# Designing a Minibinder against a DUF4430 Domain-Containing Protein

The target is a DUF4430 domain-containing protein from a candidate division KSB1 bacterium.

Target sequence: MTIRHTRLKWFLSLFFVLLGWSFTAAQTANEVSVTIEIFADSTNHLVATLRVPAGANAREVMDKHFKMDYADFTHRFVSGIAGFKAAAKDRKFWKLEIDGEASKVGIAEVKITKPMRLRWVMASF

Starting binder, the first working design: QTKTIYPTRPDDSTITYTTTGGSFTVSIPKGYKIKKNELEDDNEVKVILEDEDDNEVEYTFFLD

Modelled complex:
């Protein structure tokens, strides 16, 4: 009789659908918002607001979305962002701030595990 | 005059690109005009702003 198997199939389909929804919700809950501010000077700036996977490496996010220049082949020392170069001959450098405080680590060591603000300011030394 | 990250005033403006992954907003300060605003290969944006003395600033970023 197909009616008995229809009710069983309905229960299995419901279980499958619930598992599908749980999987989708878990993937959605694993994204975080990051705001990236780039101040080339007091008047010229670019701001990006992005959704990224939780735990994303911030250097990889920067490399994906901006023209990045690095002073070294291991990409530890940022010299240019979005086409704006911080020339050492001009005593300029890119300062990184995280949630309003100067970063104690380089961009390659930053993981975006929660909503955060990355602020780059062209600064002088 | 304080620096404004997201100006919408008539004497200050912005240009915004919105994607499924987020948004990108470039400031356009007083005295600057858009000289170039191009999207290449549906991904790479180049924005060139020019002041009245023909000084240019160029932004390069990627939407995806």
């Amino acid at each position: 009789m197909t009616i008995r198997h229809t009710r069983l199939k309905w229960f299995l389909s419901l279980f499958f659908v619930l598992l599908g929804w749980s999987f989708t919700a878990a993937q959605t809950a694993n994204e975080v918002s990051v705001t990236i501010e780039i101040f080339a000077d007091s008047t010229n700036h670019l701001v990006a607001t992005l959704r990224v996977p939780a735990g994303a490496n911030a250097r990889e996010v920067m490399d994906k979305h901006f023209k990045m220049d690095y002073a070294d082949f291991t990409h530890r020392f940022v010299s240019g962002i979005a086409g704006f170069k911080a020339a050492a001959k001009d005593r300029k450098f890119w300062k990184l701030e995280i949630d309003g405080e100067a970063s104690k680590v380089g961009i390659a060591e930053v993981k975006i595990t929660k909503p955060m603000r990355l602020r780059w300011v062209m600064a002088s030394f | 005059q304080t620096k404004t990250i997201y100006p919408t005033r008539p004497d200050d403006s912005t240009i915004t690109y919105t994607t499924t992954g987020g948004s990108f907003t470039v400031s356009i300060p007083k005295g600057y005009k858009i000289k170039k605003n191009e999207l290449e290969d549906d991904n790479e944006v180049k924005v060139i702003l020019e002041d009245e003395d023909d000084n240019e600033v160029e932004y390069t970023f990627f939407l995806d």

Nothing described here was made or tested in a laboratory: the structures are computed, and so is every statement about how well a design binds.

## E44K

The substitution E44K replaced a negatively charged side chain on strand 4 of the binder with a positively charged one. The design scored far below the working design, so E44 was kept. Neither residue had a lasting contact with the target, before or after. Even so, the binder settled in a different predicted placement. The change reversed a charge, which may have disturbed the binder itself or its longer-range attraction to the target, but the contacts do not show which, if either, was responsible.

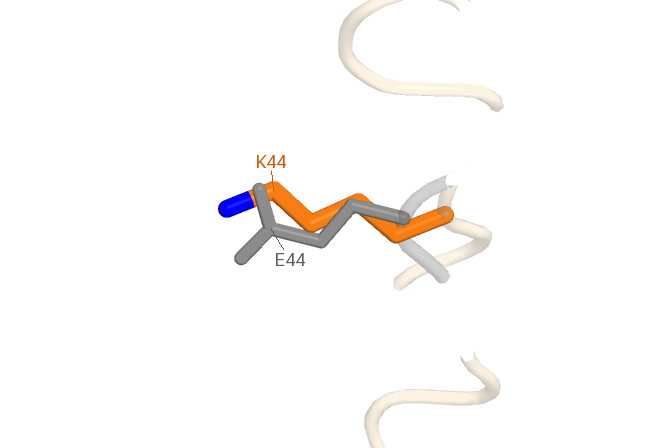
The E44K substitution, with the old side chain in gray and the new one in orange; target residues are blue in these close-ups, though none lies close enough to be drawn here. Here and below, any dashes link polar atoms that lie close in one sampled model; the text counts only contacts that most of the models share.

## F61S

F61S put a small polar side chain in place of a large aromatic one on strand 5, and it scored far below the working design. F61 had rested against the target's L46 and F66, a greasy pairing of the kind that tends to hold an interface together. S61 made a hydrogen bond to the target's N44 instead, and the whole binder shifted its predicted position. A likely reading is that one polar contact did not make up for the nonpolar surface that was lost. F61 stayed in the working design.

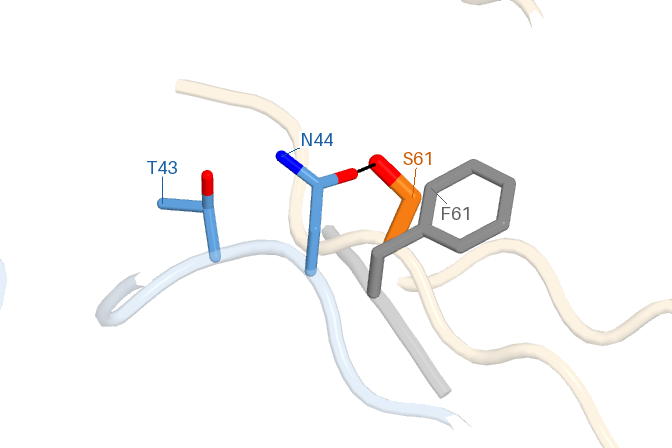
The F61S substitution, with target residues T43 and N44.

## S27M and F61Y

Two substitutions were made together here: S27M on strand 2 and F61Y on strand 5. The pair scored far below the working design, and neither was carried forward. In the working design, the side chain of S27 formed hydrogen bonds to the backbone of the target's T43 and H45 and lay against H45, while its backbone paired with that of H45. F61 covered L46 and F66. The prediction for the new pair gave no trustworthy placement, so the contacts of M27 and Y61 cannot be read. Methionine cannot replace serine's polar side-chain bonds, which may have hurt, but the design does not separate that effect from the change at position 61.

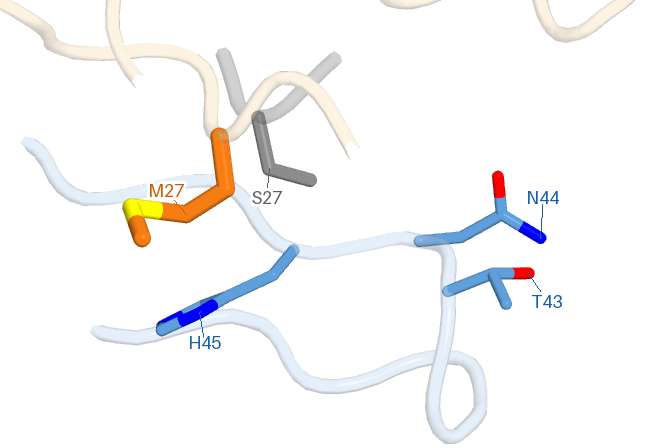
The S27M substitution, with target residues T43, N44 and H45.

## L63I

L63I exchanged one nonpolar side chain for another of the same size but different shape, in the loop near the binder's C-terminus. It scored level with the working design. L63 had only grazed the target's H65, and I63 had no lasting contact at all. So little contact was at stake that an even result is unsurprising. L63 was retained.

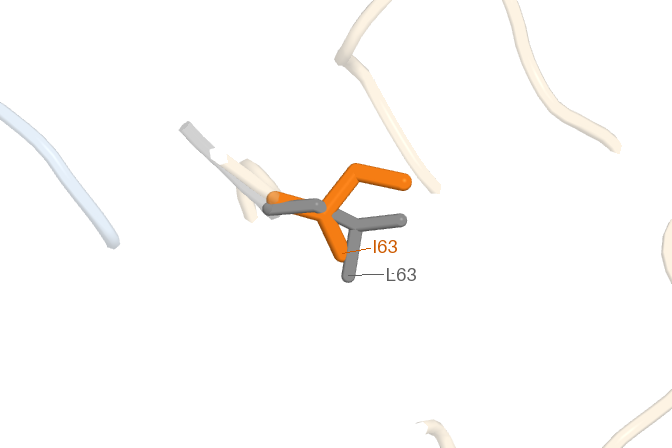
The L63I substitution, with no target residue close enough to be drawn.

## F24A

With F24A, an aromatic side chain on strand 2 was cut back to a single methyl group. The design scored far below the working design, and F24 was kept. F24 had been one of the binder's broadest contacts, lying against the target's A48, L50, H65 and F66. A24 touched only F84, in a predicted placement that had moved. The probable cause is loss of size: alanine is too small to cover the nonpolar patch that phenylalanine had filled.

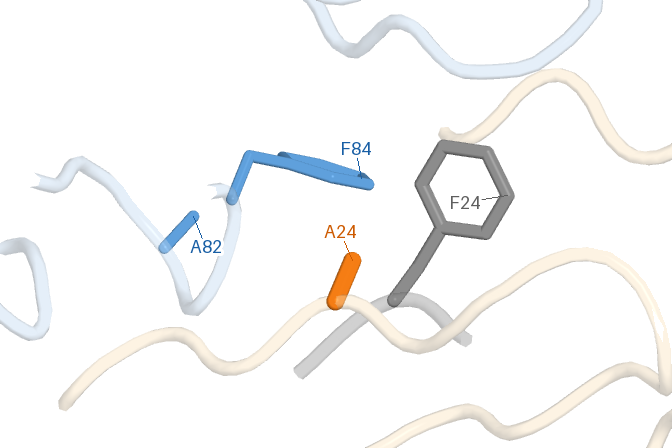
The F24A substitution, with target residues A82 and F84.

## I5V

I5V removed one carbon from a nonpolar side chain in a loop near the binder's N-terminus, and it came out even with the working design. Position 5 had no steady contact with the target in either version. The one recorded difference was elsewhere, where the binder's Y59 no longer lay against the target's N44. A change this small, this far from the interface, would be expected to matter little. I5 remained in place.

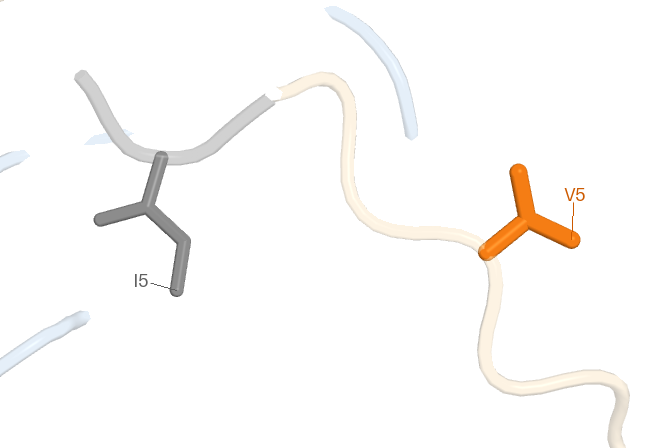
The I5V substitution, with no target residue close enough to be drawn.

## S27D

S27D returned to strand 2, this time with a polar side chain that also carries a negative charge. Its score matched that of the working design. The backbone pairing with the target's H45 survived, and so did the side-chain packing against that residue. D27 gave up serine's bonds to the backbone of T43 and H45 but formed a new one to the side chain of H45. Nearby, the binder's Y59 gained a hydrogen bond to N44 and lost its packing against H45. One polar arrangement seems to have been traded for another of similar predicted worth. S27 was kept.

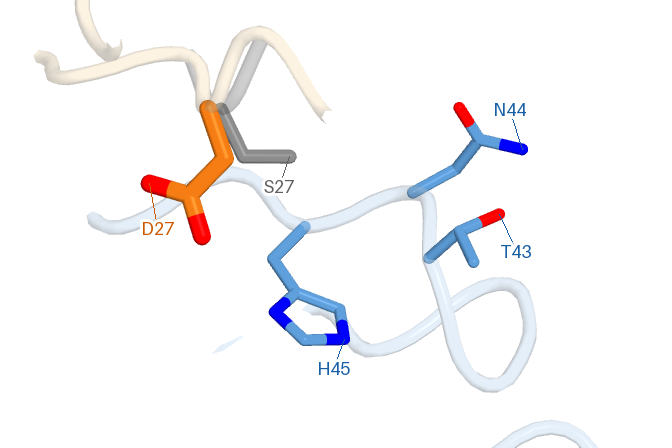
The S27D substitution, with target residues T43, N44 and H45.

## E58W

E58W placed the largest natural side chain where a charged one had been, on strand 5. The design scored far below the working design. E58 had only skimmed the target's A82 and F84, so there was little contact to lose. The prediction did not settle on a reliable placement for the new version, which leaves W58's own contacts unknown. Tryptophan's bulk may have been hard to accommodate so close to the target, though that is only an inference. E58 stayed.

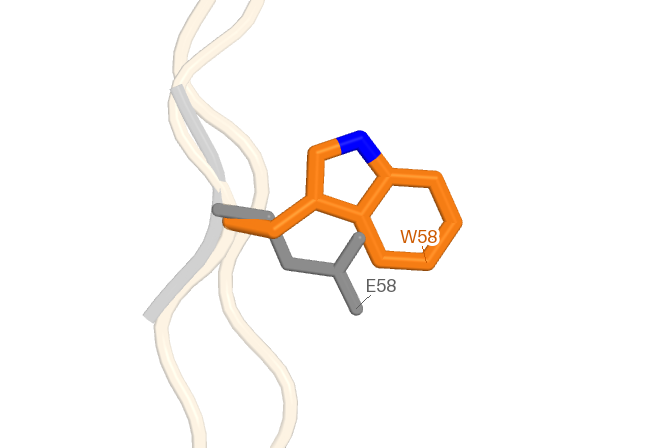
The E58W substitution, shown on the earlier design's pose, with no target residue close enough to be drawn.

## S27P and F61H

This design combined S27P on strand 2 with F61H on strand 5. Together they scored about the same as the working design, and neither was adopted. The binder took up a different predicted placement. There, P27 lay against the target's L46 and F84, while H61 made only slight contact with T43 and N44. S27's hydrogen bonds were gone, as was F61's cover over L46 and F66. The nonpolar contacts of P27 may have offset part of that loss. The result also shows that losing F61 need not be costly when the rest of the arrangement changes too.

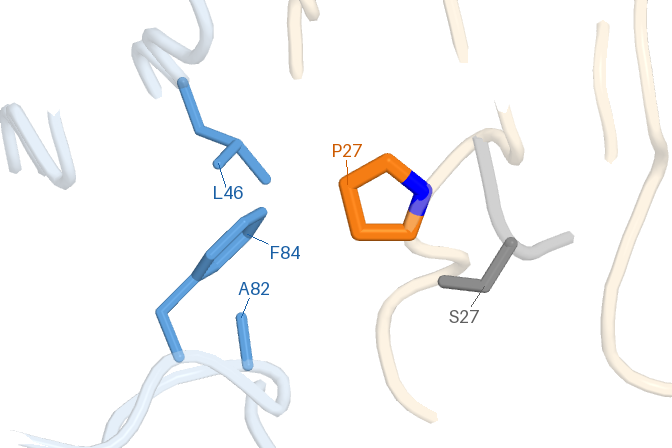
The S27P substitution, with target residues L46, A82 and F84.

## Y6F and V26D

Y6F removed a hydroxyl group from a loop residue, and V26D put a negative charge on strand 2 in place of a nonpolar side chain. The pair scored far below the working design, and both original residues were kept. Y6 had no steady contact with the target, and V26 had only light contact with H45 and L46. The predicted placement was too uncertain to interpret. V26D is the more drastic change chemically, since it swaps a greasy side chain for a charged one, but the two were never tried apart.

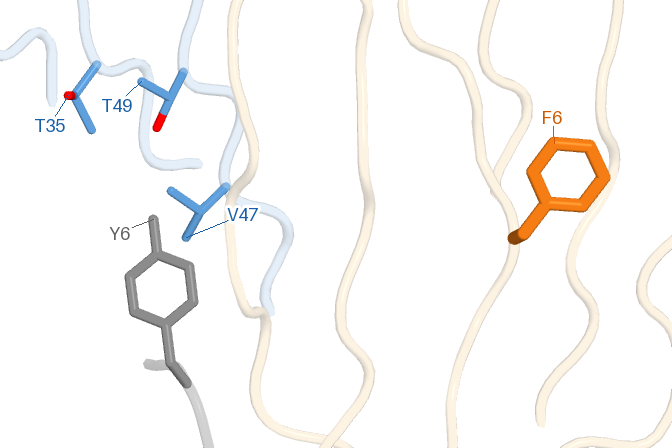
The Y6F substitution, shown on the earlier design's pose, with target residues T35, V47 and T49.

## P29W and Y32L

Here two loop residues changed at once, P29W and Y32L, and the design scored far below the working design. P29 had rested against the target's T43; Y32 had no lasting contact with the target. No dependable placement was predicted, so it is unknown what W29 and L32 would have touched. Tryptophan is much larger than proline and may have crowded the T43 region, but Y32L could equally have contributed. Both substitutions were dropped.

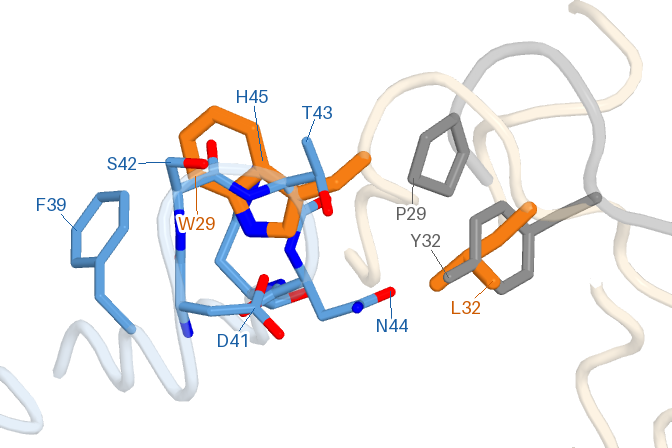
The P29W and Y32L substitutions, shown on the earlier design's pose, with target residues F39, D41, S42, T43, N44 and H45.

## Y32D and L63M

Y32D replaced an aromatic loop residue with a charged one, and L63M put a longer, more flexible nonpolar side chain near the C-terminus. Their combined score was far below that of the working design, which was left unchanged. Y32 had not been in steady contact with the target, and L63 had only brushed H65. With no reliable placement to examine, the contacts do not explain the result. Losing the aromatic ring at position 32 may have upset the binder's own fold, but this design cannot isolate that effect.

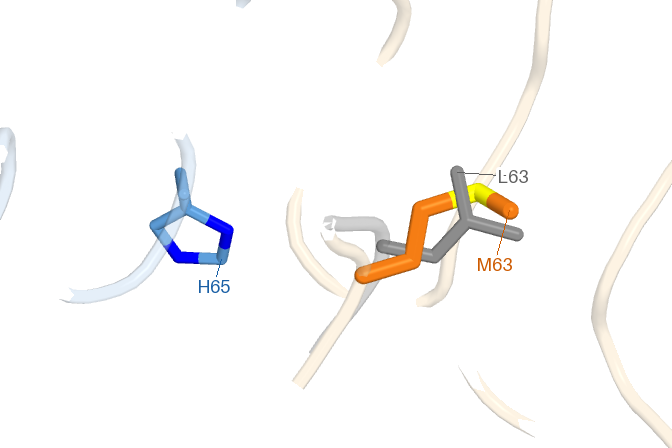
The L63M substitution, shown on the earlier design's pose, with target residue H65.

## Y32L and V57P

In this design Y32L appeared again, now joined by V57P on strand 5. The pair scored far below the working design and was not carried forward. V57 had lain against the target's N44 and F84. What P57 would have done there is unknown, because the predicted placement was not trustworthy. Proline fits poorly into most strands, so V57P is a plausible source of trouble, but Y32L may have played a part as well.

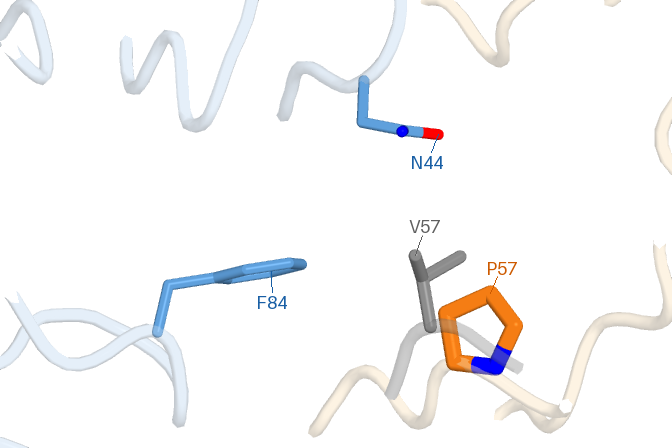
The V57P substitution, shown on the earlier design's pose, with target residues N44 and F84.

## G22A

G22A added a single methyl group at the start of strand 2. It scored above the working design and replaced it, so A22 was carried forward. The contacts scarcely changed: G22 had only skimmed the target's T49 and L50, and A22 did the same. They do not account for the predicted gain. Alanine is less flexible than glycine, which may have steadied the strand, but that remains a guess.

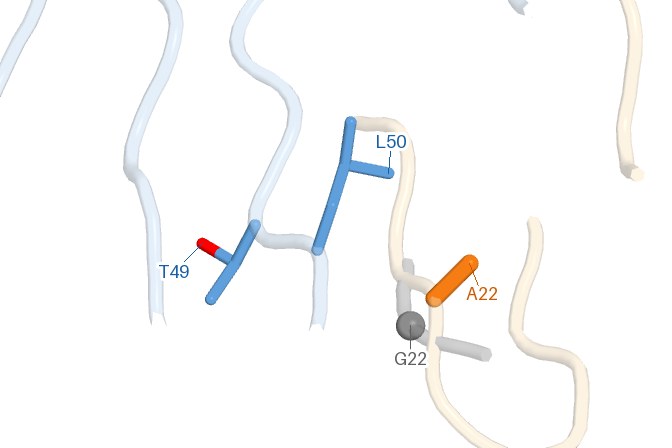
The G22A substitution, with target residues T49 and L50.

## G21N and D64N

G21N gave a loop glycine a polar side chain, and D64N turned the charged C-terminal residue into its neutral counterpart. Together they scored above the working design, and both were carried forward alongside A22. N21 kept the backbone-to-backbone hydrogen bond that G21 had formed with the target's R51. The clearer change was at position 64. D64 had only light contact with K64 and H65, whereas the side chain of N64 made a hydrogen bond to the backbone of K64 and lay against that residue. Meanwhile S27 lost its side-chain bonds to T43 and H45 and its packing against H45, keeping only its backbone pairing. The new contacts of N64 may have helped, but the two substitutions were not tested separately.

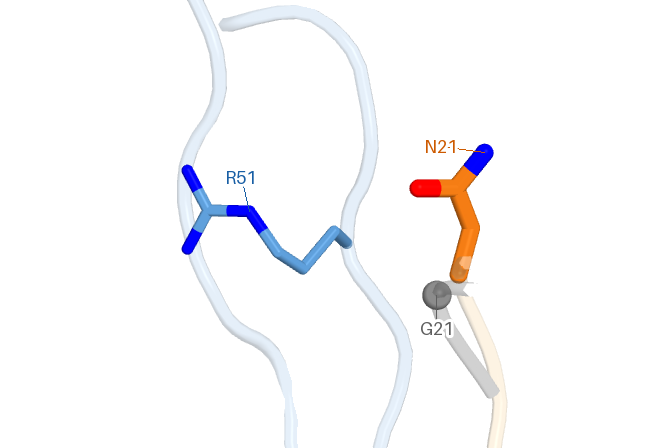
The G21N substitution, with target residue R51.

## T4Q and S27N

T4Q lengthened a polar side chain in a loop near the N-terminus, while S27N tried an amide on strand 2. The design was on a par with the working design, and neither substitution was kept. Position 4 had no steady contact with the target in either form. N27 kept the backbone pairing with the target's H45 and added a side-chain bond to the backbone of T43, as well as packing against H45. The binder's Y59 regained its contact with H45 but lost its hydrogen bond to N44. These local gains and losses may roughly have cancelled.

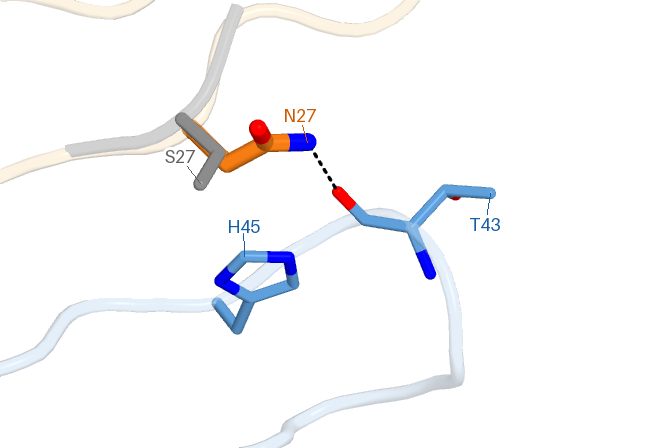
The S27N substitution, with target residues T43 and H45.

## N21D and Y59R

N21D introduced a negative charge in the loop before strand 2, and Y59R swapped an aromatic residue on strand 5 for a long, positively charged one. The pair scored far below the working design. D21 kept the backbone bond to the target's R51. Y59 had touched N44, L46 and F84 and had bonded to N44 and to the backbone of H45. R59 kept the bond to N44 and the contact with F84 and gained a bond to the backbone of G83, but it lost the rest. The binder's V57 also lost its packing against N44 and F84, although S27 recovered its side-chain contacts with T43 and H45. Loss of the aromatic ring is a likely contributor, but N21D cannot be ruled out. N21 and Y59 were retained.

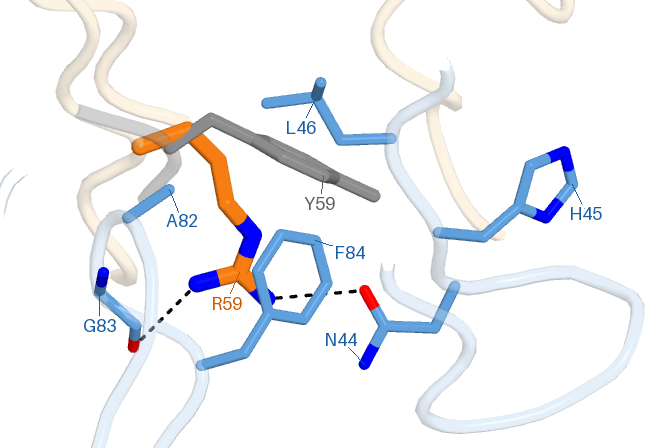
The Y59R substitution, with target residues N44, H45, L46, A82, G83 and F84.

## A22K and L63M

A22K put a long, charged side chain where the small alanine had been, and L63M was included again. The design scored far below the working design, and A22 and L63 stayed. A22 had made light contact with T49 and L50, and L63 with H65; K22 and M63 had no steady contact with the target, and the binder's predicted placement changed. Lysine's size and charge may have suited this close-fitting edge poorly, but the effect of L63M was not separated out.

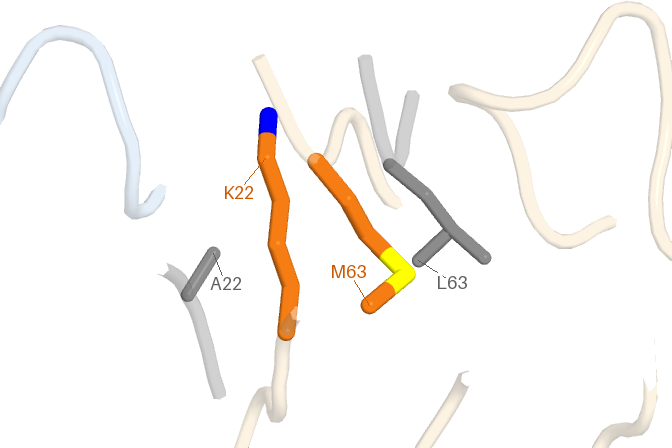
The A22K and L63M substitutions, with no target residue close enough to be drawn.

## V57S

V57S replaced a nonpolar side chain on strand 5 with a small polar one, and it scored level with the working design. V57 had lain against the target's N44 and F84. S57 still touched F84 and formed a hydrogen bond to N44. Elsewhere, Y59 lost its bond to the backbone of H45, and N64 lost both of its contacts with K64. The new polar bond may have balanced some of these losses. V57 was kept.

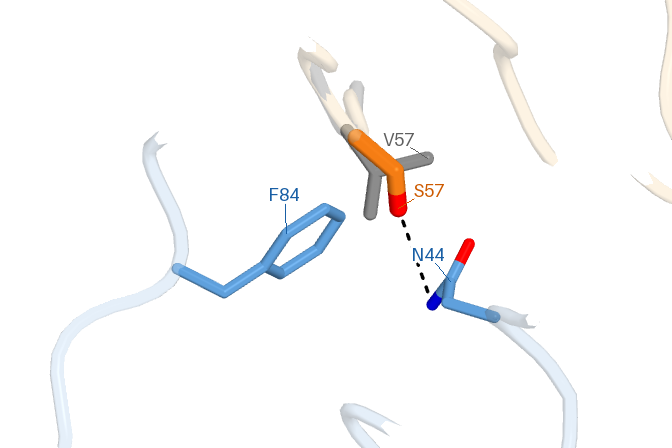
The V57S substitution, with target residues N44 and F84.

## The best design

The best design overall was the one carrying G21N, G22A and D64N, and it scored above the starting binder.

Final sequence: QTKTIYPTRPDDSTITYTTTNASFTVSIPKGYKIKKNELEDDNEVKVILEDEDDNEVEYTFFLN

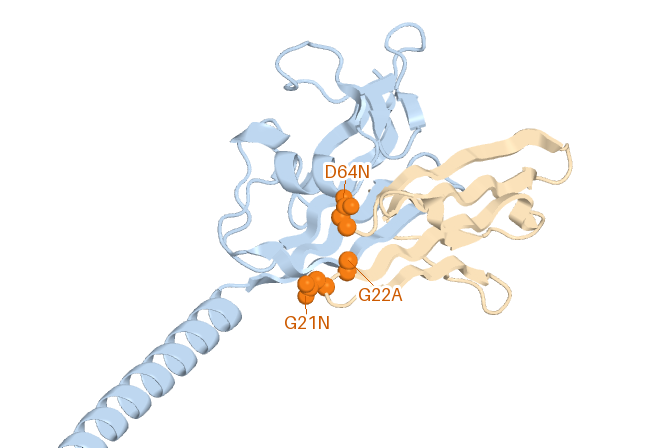
The whole final complex, with the target in pale blue, the binder in pale orange, and the side chains that differ from the start as orange spheres.

## What this target wants from a binder

The predictions favor a binder that lays strand 2 along the target's strand from H45 to R51. Backbone hydrogen bonds from N21, S23, T25 and S27 hold that edge in place. A22 sits on the same edge, where a small side chain is favored: alanine scored above glycine, while lysine fell far below in a design that also changed L63.

The nonpolar center needs large aromatic side chains. F24 covers A48, L50, H65 and F66, and trimming it to alanine was costly. F61 covers L46 and F66, and serine alone was a poor replacement; histidine held level only alongside S27P and in a different placement. F62 reaches H65, F66 and K67 but was never varied, so its importance is inferred from its contacts. Y59 combines an aromatic ring with hydrogen bonds near N44 and H45, and arginine appears a poor substitute, though it was tried only together with N21D.

Position 27 is more forgiving of polar side chains. Aspartate held level with serine, as did asparagine alongside T4Q, while methionine did badly in company with F61Y. Position 57 accepted either valine or serine beside N44 and F84; proline is best avoided there, with the caution that Y32L accompanied it. At the C-terminal end, asparagine at position 64 is favored for its contacts with K64, although its benefit was never separated from that of G21N.

Finally, the predictions advise care away from the main contacts. E44K and E58W each scored far below the working design despite little or no contact to lose, so those glutamates are best left alone. Every design that changed Y32 also fell far short, always with a second substitution present, which makes that tyrosine a residue to keep until it is tested by itself.